Side-chain preferences of a nanobody directed at Streptomyces DsbA

The surface covered by the nanobody was largely helical, with acidic side chains lying among leucine, isoleucine and alanine residues, and with strands that carried arginines along one edge. It belonged to the disulfide bond formation protein DsbA from Streptomyces, of which the sequence used may represent a single domain. All structures and outcomes described here were computed, so each verdict reflects a predicted interface and none a measured affinity.

Target sequence: MNDSSTARPAPVVLEVWCDLQCPDCRDALADLRALRARYGDRLEPRLRHFPLEKNKHAFAAAQAAEEAAEQGAAWPYVEAVLGRVEELNRGGEDFLVSVARELGLDAEEFDTALIDGRHILIVDADQAEGKAIGVTGTPTYVIGGERLDGGKSQEGLRGRIEEIADRLLAERA

Starting nanobody (VHH), 115 residues: EVQLVESGGGLVQAGESLRLSCAASGSISSLIYMGWYRQPPGKQREGVAAIISSDITLYAESVKGRFAISKANAKNTVYLQMNSLRPEDTAVYYCKVKDSYGYYWGQGTQVTVSS

Predicted complex (target, then binder):
């Protein structure tokens, strides 16, 4: 009898290009939660940073999300910041550090990380890739090689994502 | 889970070159981000160079034109070519990669540049 371990099929990757100061990205959280509930481990969301120039705290928020990822709390941090975008608008980096504290993360390390630039390069790299693939606004989704522009004009977007995910999962089955 | 092993560090004189290698336990073609960080003596860790899944490369301003990041998918290895080394490049150099689950760091390799 041959010993064959069937590797689990790779999950369908859903890239979500976000600006963490963008209210439309906040509105997208409900869709992301529904997609995770439907697909579980078969769908892998990846946060991709695309801070818009008009949003003066977005770059710092992206750096903060990377620090939260280092501390094991990437998505809880992103959800907390996006859920309170108005507080980010008013409080900037102080708000970003306060969210880390509320989540039980190392807030002193957050404060240091926002000052010493340790995450600048990874945020710049995401932004450069986003521009190269045609991202011009947030949220933007990439799944199965298809770029789907989000925002206020994108009714039915979750349904289109599900259609692509279902097709890709069927092809891998 | 990705395991990383850096090599290629050592002691060199200013103006010389070193090539750092970061061998990964799995395929690097699935990684979102592959990069090099360094921690100079008594200073905070800082980013040096990155290569992302679309092969775009980025560099810290202090190393542009002197350092080059590359990857060899067939060898599951990321490289940092460091030319025209200066004493201020002295640091422990770390390979860092990202997948959808988090970040992974190598153990670090010491680079010392004497004047």
């Amino acid at each position: 009898m041959n010993d064959s371990s069937t590797a689990r099929p790779a999950p369908v990757v859903l890239e979500v290009w976000c600006d963490l100061q963008c209210p439309d990205c906040r509105d997208a959280l409900a869709d992301l939660r529904a997609l995770r509930a439907r697909y579980g481990d078969r769908l892998e969301p990846r946060l991709r940073h695309f801070p818009l120039e008009k949003n003066k705290h977005a770059f710092a928020a992206a750096q903060a999300a990377e620090e939260a990822a280092e501390q094991g709390a990437a998505w809880p941090y992103v959800e907390a910041v996006l859920g309170r975008v108005e507080e980010l608008n008013r409080g900037g980096e102080d708000f970003l550090v306060s969210v880390a504290r509320e989540l039980g993360l190392d807030a002193e390390e957050f404060d240091t990380a926002l000052i010493d630039g340790r995450h600048i390069l990874i945020v710049d790299a995401d932004q450069a890739e986003g521009k190269a693939i045609g991202v011009t606004g947030t949220p933007t989704y990439v799944i199965g090689g298809e770029r789907l522009d989000g925002g206020k004009s994108q009714e039915g977007l979750r349904g289109r994502i599900e259609e692509i995910a279902d097709r890709l999962l069927a092809e891998r089955a | 889970e990705v395991q990383l092993v850096e090599s290629g560090g050592g002691l060199v004189q200013a103006g010389e070159s070193l090539r750092l290698s970061c061998a990964a336990s799995g395929s690097i073609s699935s990684l979102i981000y592959m990069g090099w960080y360094r921690q100079p003596p008594g200073k905070q860790r800082e980013g040096v160079a990155a290569i992302i899944s679309s092969d775009i490369t980025l560099y810290a301003e202090s190393v542009k034109g002197r350092f080059a990041i590359s990857k060899a998918n067939a060898k599951n290895t990321v490289y940092l070519q460091m030319n025209s080394l200066r004493p201020e490049d002295t640091a422990v150099y770390y390979c860092k990669v990202k997948d959808s689950y988090g970040y992974y760091w190598g153990q670090g390799t010491q680079v010392t540049v004497s004047s």

Residues were numbered sequentially along each chain, without an antibody numbering scheme. In the starting model, the binder's CDR2 lay along the target helix bearing Leu121, Ala125 and Glu129, while CDR1 touched Ile122 of that helix and Arg46 on a strand. CDR3 reached the target's helical Glu66, Ala69 and Glu70. Every substitution was made in the binder, and each mutant was compared with the parent sequence, meaning the best design up to that point.

(1) S100N, in CDR3, scored about level with the parent sequence. Ser100 had only grazed the target's Glu44 and Arg46, whereas the longer asparagine rested against Arg46. This peripheral contact apparently added little, and serine was retained.

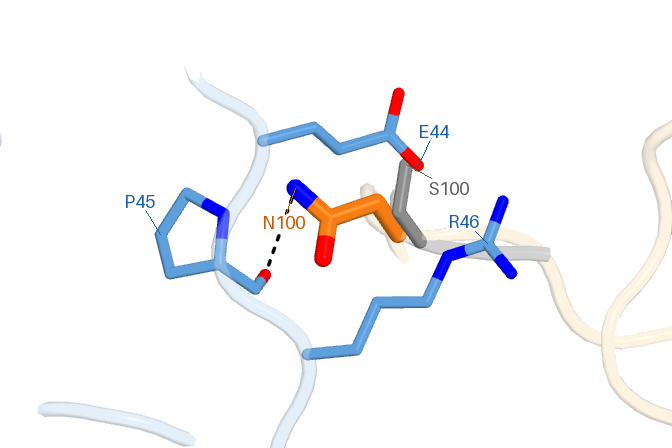
The S100N substitution beside target Glu44 and Arg46, with the old side chain in gray, the new one in orange and target residues in blue. The close-ups each come from a single predicted structure, whose polar contacts are dashed; only those that persist from model to model count as bonds in the text.

(2) L58F, in CDR2, gave a poorer predicted binder. Leu58 had lain against the target's Leu121, Asp124 and Ala125, but with phenylalanine the nanobody could not be placed reliably. A rigid aromatic ring may have been too bulky so near the helix, and the substitution was dropped.

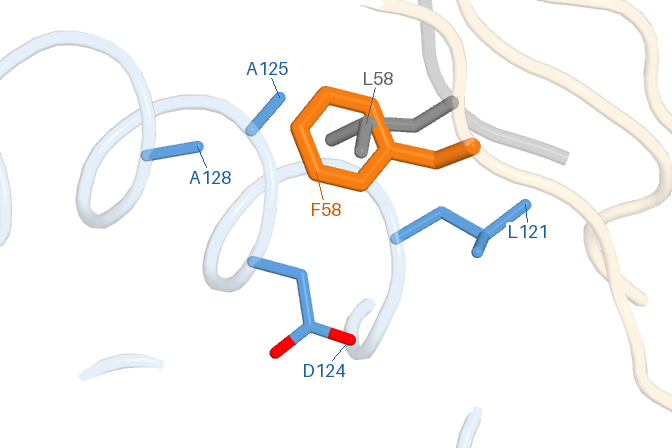
The L58F substitution with target Leu121, Asp124 and Ala125.

(3) Y103D, in CDR3, left the predicted standing essentially unchanged and was not adopted. Tyr103 had hydrogen-bonded to the target's Glu66 and leaned on Ala69, Glu70 and Ile122. Aspartate instead put a negative charge near Glu70, and the binder's Ile32 lost contact with Arg46. These changes looked unfavorable and did not account for the neutral result.

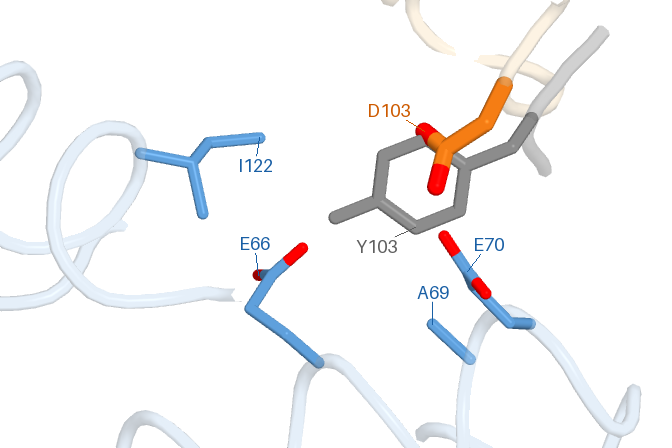
The Y103D substitution with target Glu66, Ala69, Glu70 and Ile122.

(4) The double mutant carrying S54P in CDR2 and Y101R in CDR3 scored below the parent sequence. Ser54 had touched the target's Glu129, and Tyr101 had just brushed Glu44; the mutant had no dependable binding mode. Proline could have distorted the loop, or arginine could have been repelled by the target's strand arginines, but the effects were not separable. Neither substitution was kept.

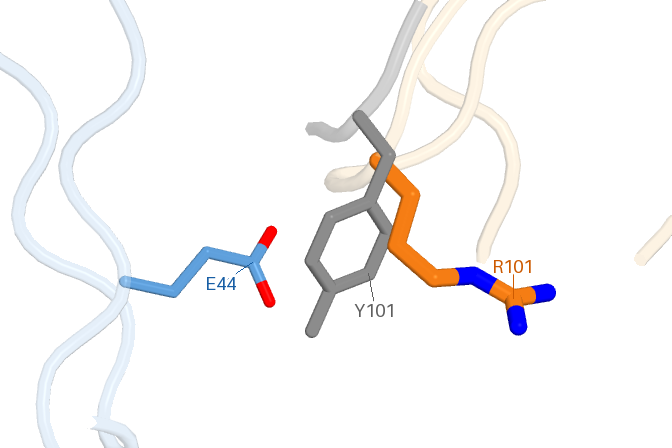
The Y101R substitution near target Glu44, with the mutant laid onto the parent's pose.

(5) With S53R, in CDR2, the prediction was about the same as before. The serine's hydrogen bond to the target's Glu129 became a salt bridge, but the arginine also approached the like-charged Arg48. Elsewhere, the binder's Ser100 gained a hydrogen bond to Arg46, and its framework Gln44 left Asp116. Attraction and repulsion plausibly cancelled, and the parent sequence stood.

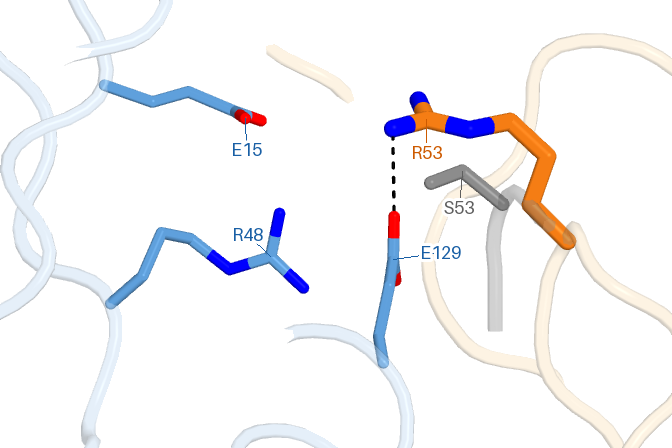
The S53R substitution with target Arg48 and Glu129.

(6) L58H produced a poorer predicted binder and was discarded. The leucine's contacts with target Leu121, Asp124 and Ala125 gave way to an uncertain placement of the whole nanobody. Histidine is more polar than phenylalanine, so their shared outcome suggested that the ring's shape was the difficulty.

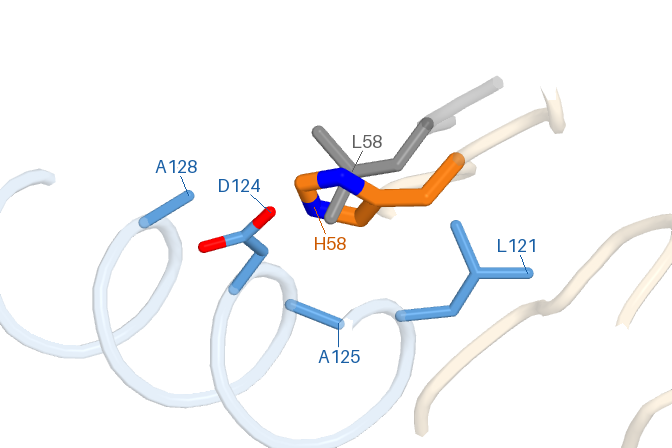
The L58H substitution with target Leu121, Asp124 and Ala125.

(7) L58S scored above the parent sequence and replaced it. Of the target residues that leucine had touched, serine kept only Leu121. The hydrogen bond to Glu129 passed from the binder's Ser53 to Ser54, and Tyr103 moved off Ile122. A small side chain probably let CDR2 settle more comfortably on the helix, despite the loss of hydrophobic contact.

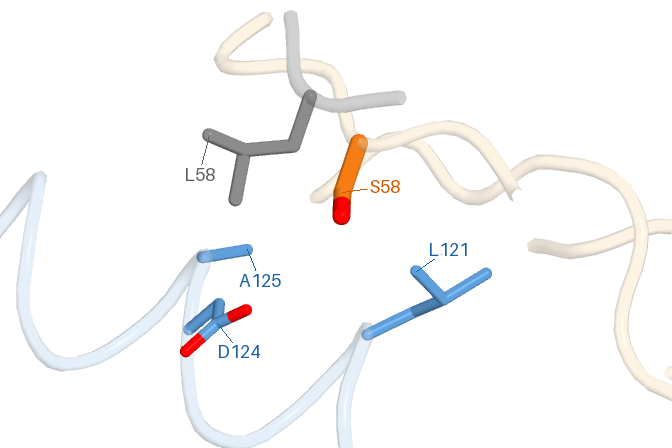
The L58S substitution with target Leu121, Asp124 and Ala125.

(8) Y103D, now made in the Ser58 background, scored far below the parent sequence. Tyr103 had been bonded to the target's Glu66 and seated on Ala69 and Glu70, whereas the mutant found no reliable pose. A carboxylate is ill suited to acidic neighbors, yet the same substitution had been tolerated earlier, which suggested that the adjusted interface depended more on the tyrosine. Tyr103 stayed.

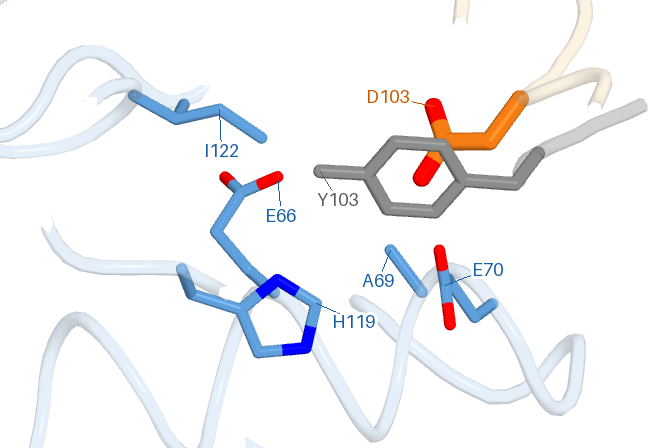
The Y103D substitution in the Ser58 background, with target Glu66, Ala69 and Glu70.

(9) Y103R was a much poorer predicted binder and was set aside. Arginine might have paired with the target's Glu66 or Glu70, but the tyrosine's hydrogen bond and packing were replaced by no well-defined complex. Complementary charge, it seemed, could not stand in for a flat ring ending in a hydroxyl.

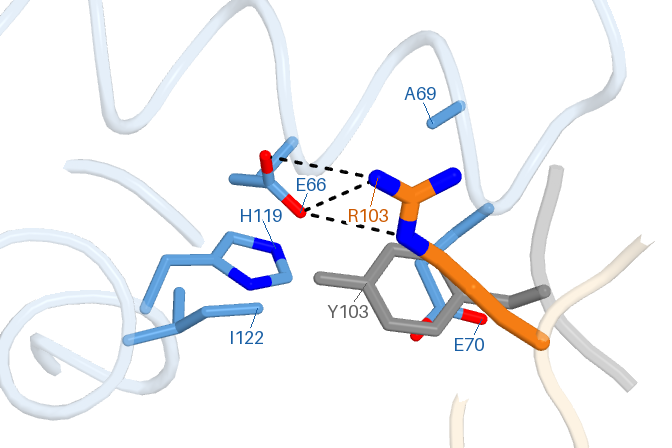
The Y103R substitution with target Glu66, Ala69 and Glu70.

(10) Y33F, in CDR1, yielded a much better predicted binder, which became the parent sequence. Both rings packed against the target's Ile122, so the contacts alone did not explain the gain. The tyrosine hydroxyl had made no hydrogen bond to the target, and its removal may have avoided the cost of burying an unpaired polar group on a hydrophobic patch.

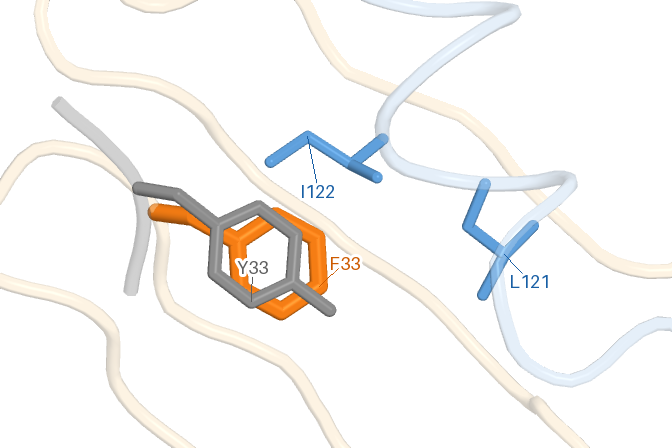
The Y33F substitution with target Leu121 and Ile122.

(11) K98Q, in CDR3, fell far below the parent sequence in the predictions. Lys98 had formed a salt bridge with the target's Glu66, while the neutral glutamine made no lasting contact. The binder's framework Trp105 also lost a hydrogen bond to Glu70. New contacts, from binder Ile56 to Ala128 and from Ser100 to Arg46, did not compensate. The charge pair therefore appeared to anchor CDR3, and lysine was kept.

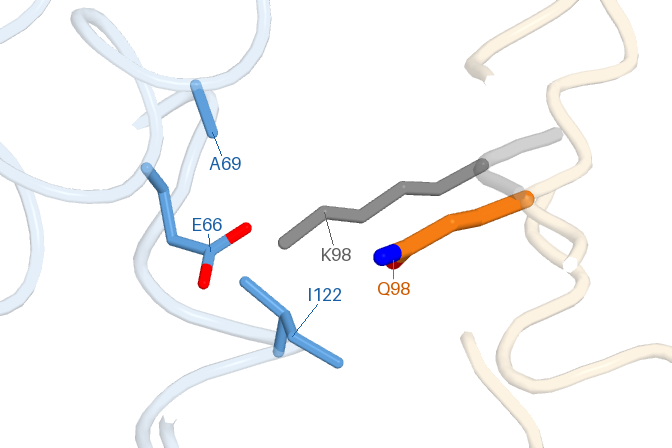
The K98Q substitution with target Glu66, Ala69 and Ile122.

(12) Combining S58W in CDR2 with G102M in CDR3 gave a far poorer predicted binder. Ser58 had sat against the target's Leu121, and Gly102 had scarcely reached Ala69; the mutant could not be positioned with confidence. Crowding by tryptophan would agree with the other rings tried at position 58, although loss of the flexible glycine may also have mattered. Both substitutions were rejected.

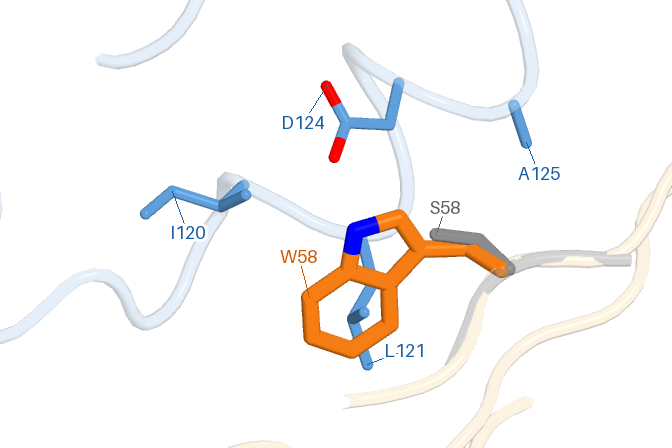
The S58W substitution near target Leu121, Asp124 and Ala125, with the mutant laid onto the parent's pose.

(13) The mutant with I32L in CDR1 and D55G in CDR2 scored above the parent sequence, and both substitutions were carried forward. Leucine rested on the target's Arg46 as isoleucine had, and neither residue at position 55 held a persistent target contact. The contacts thus left the gain unexplained. Leucine may have fitted better, or glycine may have eased the CDR2 turn and removed a negative charge facing an acidic surface, but neither was tested alone.

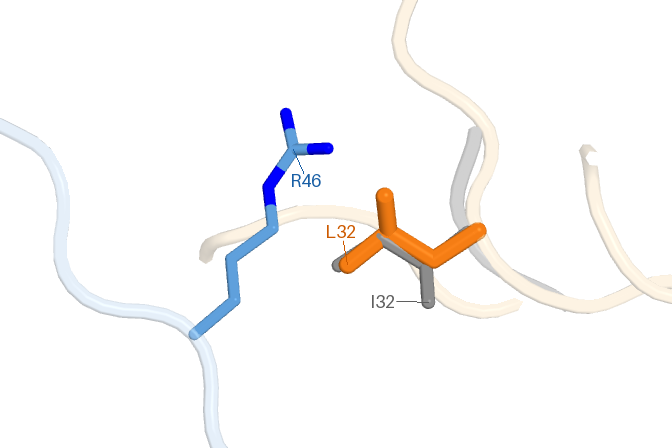
The I32L substitution with target Arg46.

(14) I52L, in CDR2, made no appreciable difference to the prediction. Like isoleucine, leucine lay across the target's Ala125 and Glu129. The site seemed to accept either branching pattern in an aliphatic side chain of this size, and Ile52 remained.

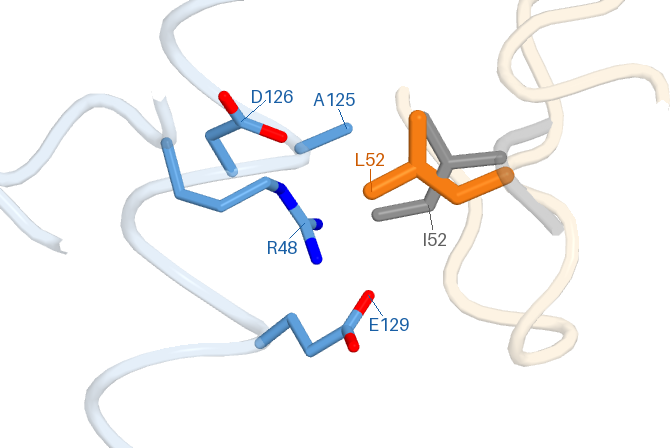
The I52L substitution with target Ala125 and Glu129.

(15) Y103F scored far below the parent sequence and was not retained. The ring still packed on the target's Ala69 and Glu70, but the hydrogen bond to Glu66 was gone. Because only the hydroxyl had been removed, this was the clearest indication that the bond mattered in this background. The same chemical change had helped at position 33, where the hydroxyl had no partner on the target.

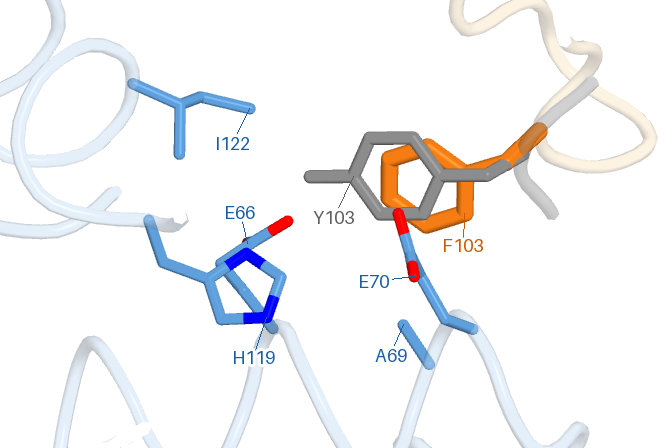
The Y103F substitution with target Glu66, Ala69 and Glu70.

(16) F33Y together with Y103R made a much poorer predicted binder. In the parent sequence, Phe33 lay on the target's Ile122 and Tyr103 engaged Glu66, Ala69 and Glu70, but no trustworthy pose emerged for the mutant. Each new residue had been the less favorable one in an earlier single comparison, so both may have contributed. Neither was adopted.

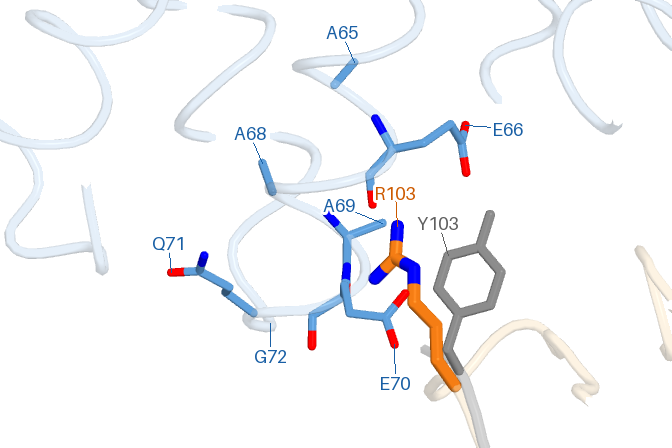
The Y103R substitution near target Glu66, Ala69 and Glu70, with the double mutant laid onto the parent's pose.

(17) The CDR2 pair I52T and S58L scored far below the parent sequence, which was retained. Threonine preserved the packing on the target's Ala125 and Glu129 and added a hydrogen bond to the latter. Ser58 had by now been touching Leu121 and hydrogen-bonding to its backbone, whereas leucine lay on Asp124 and Ala125 instead. The binder's framework Tyr37 lost its packing and backbone hydrogen bond at Arg118, and Ile56 left Ala125. Phe33 gained contact with Leu121 and Ala125, and Tyr103 with Ile122. The larger residue at position 58 may have shifted the nanobody along the helix, in keeping with the earlier benefit of serine, though a cost from threonine could not be excluded.

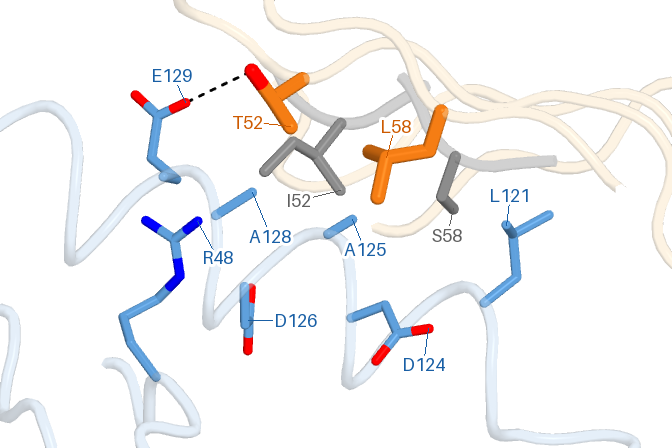
The I52T and S58L substitutions with target Leu121, Asp124, Ala125 and Glu129.

The best design overall arose in mutant 13 and differed from the starting nanobody by I32L, Y33F, D55G and L58S. It was a far better predicted binder than the starting design, and its interface was modelled with confidence.

Final sequence: EVQLVESGGGLVQAGESLRLSCAASGSISSLLFMGWYRQPPGKQREGVAAIISSGITSYAESVKGRFAISKANAKNTVYLQMNSLRPEDTAVYYCKVKDSYGYYWGQGTQVTVSS

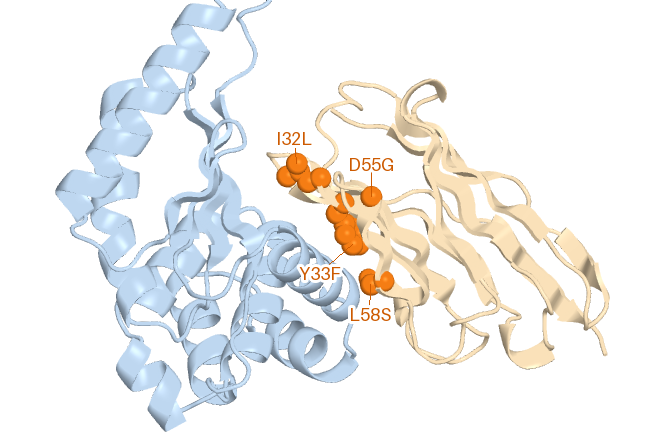
The whole final complex, with the target in pale blue, the binder in pale orange and the side chains that differ from the start as orange spheres.

Taken together, the predictions favored a binder that met the target's Glu66 and Glu70 with positive charges and hydrogen-bond donors. Lys98 and Tyr103 served Glu66, while Lys96 and Trp105, which were never varied, served Glu70. Along the helix from Leu121 to Glu129, the preference was for close, mostly nonpolar packing: phenylalanine at position 33 against Ile122, isoleucine or leucine at 52 against Ala125, and a small serine at 58 able to reach the Leu121 backbone. The binder's Ala50 and Ile56 completed that packing, and Ser54 bonded to Glu129. At the margins, binder Leu32 rested on Arg46, Ser100 bonded to Glu44, and Tyr37 held the backbone of Arg118.

The predictions argued against rings or a return to leucine at position 58, a hydroxyl on the ring at 33, neutralizing Lys98 and, once Ser58 was present, replacing Tyr103 with aspartate, arginine or even phenylalanine. Extra contacts at the edge, from Asn100 or Arg53, brought no predicted benefit.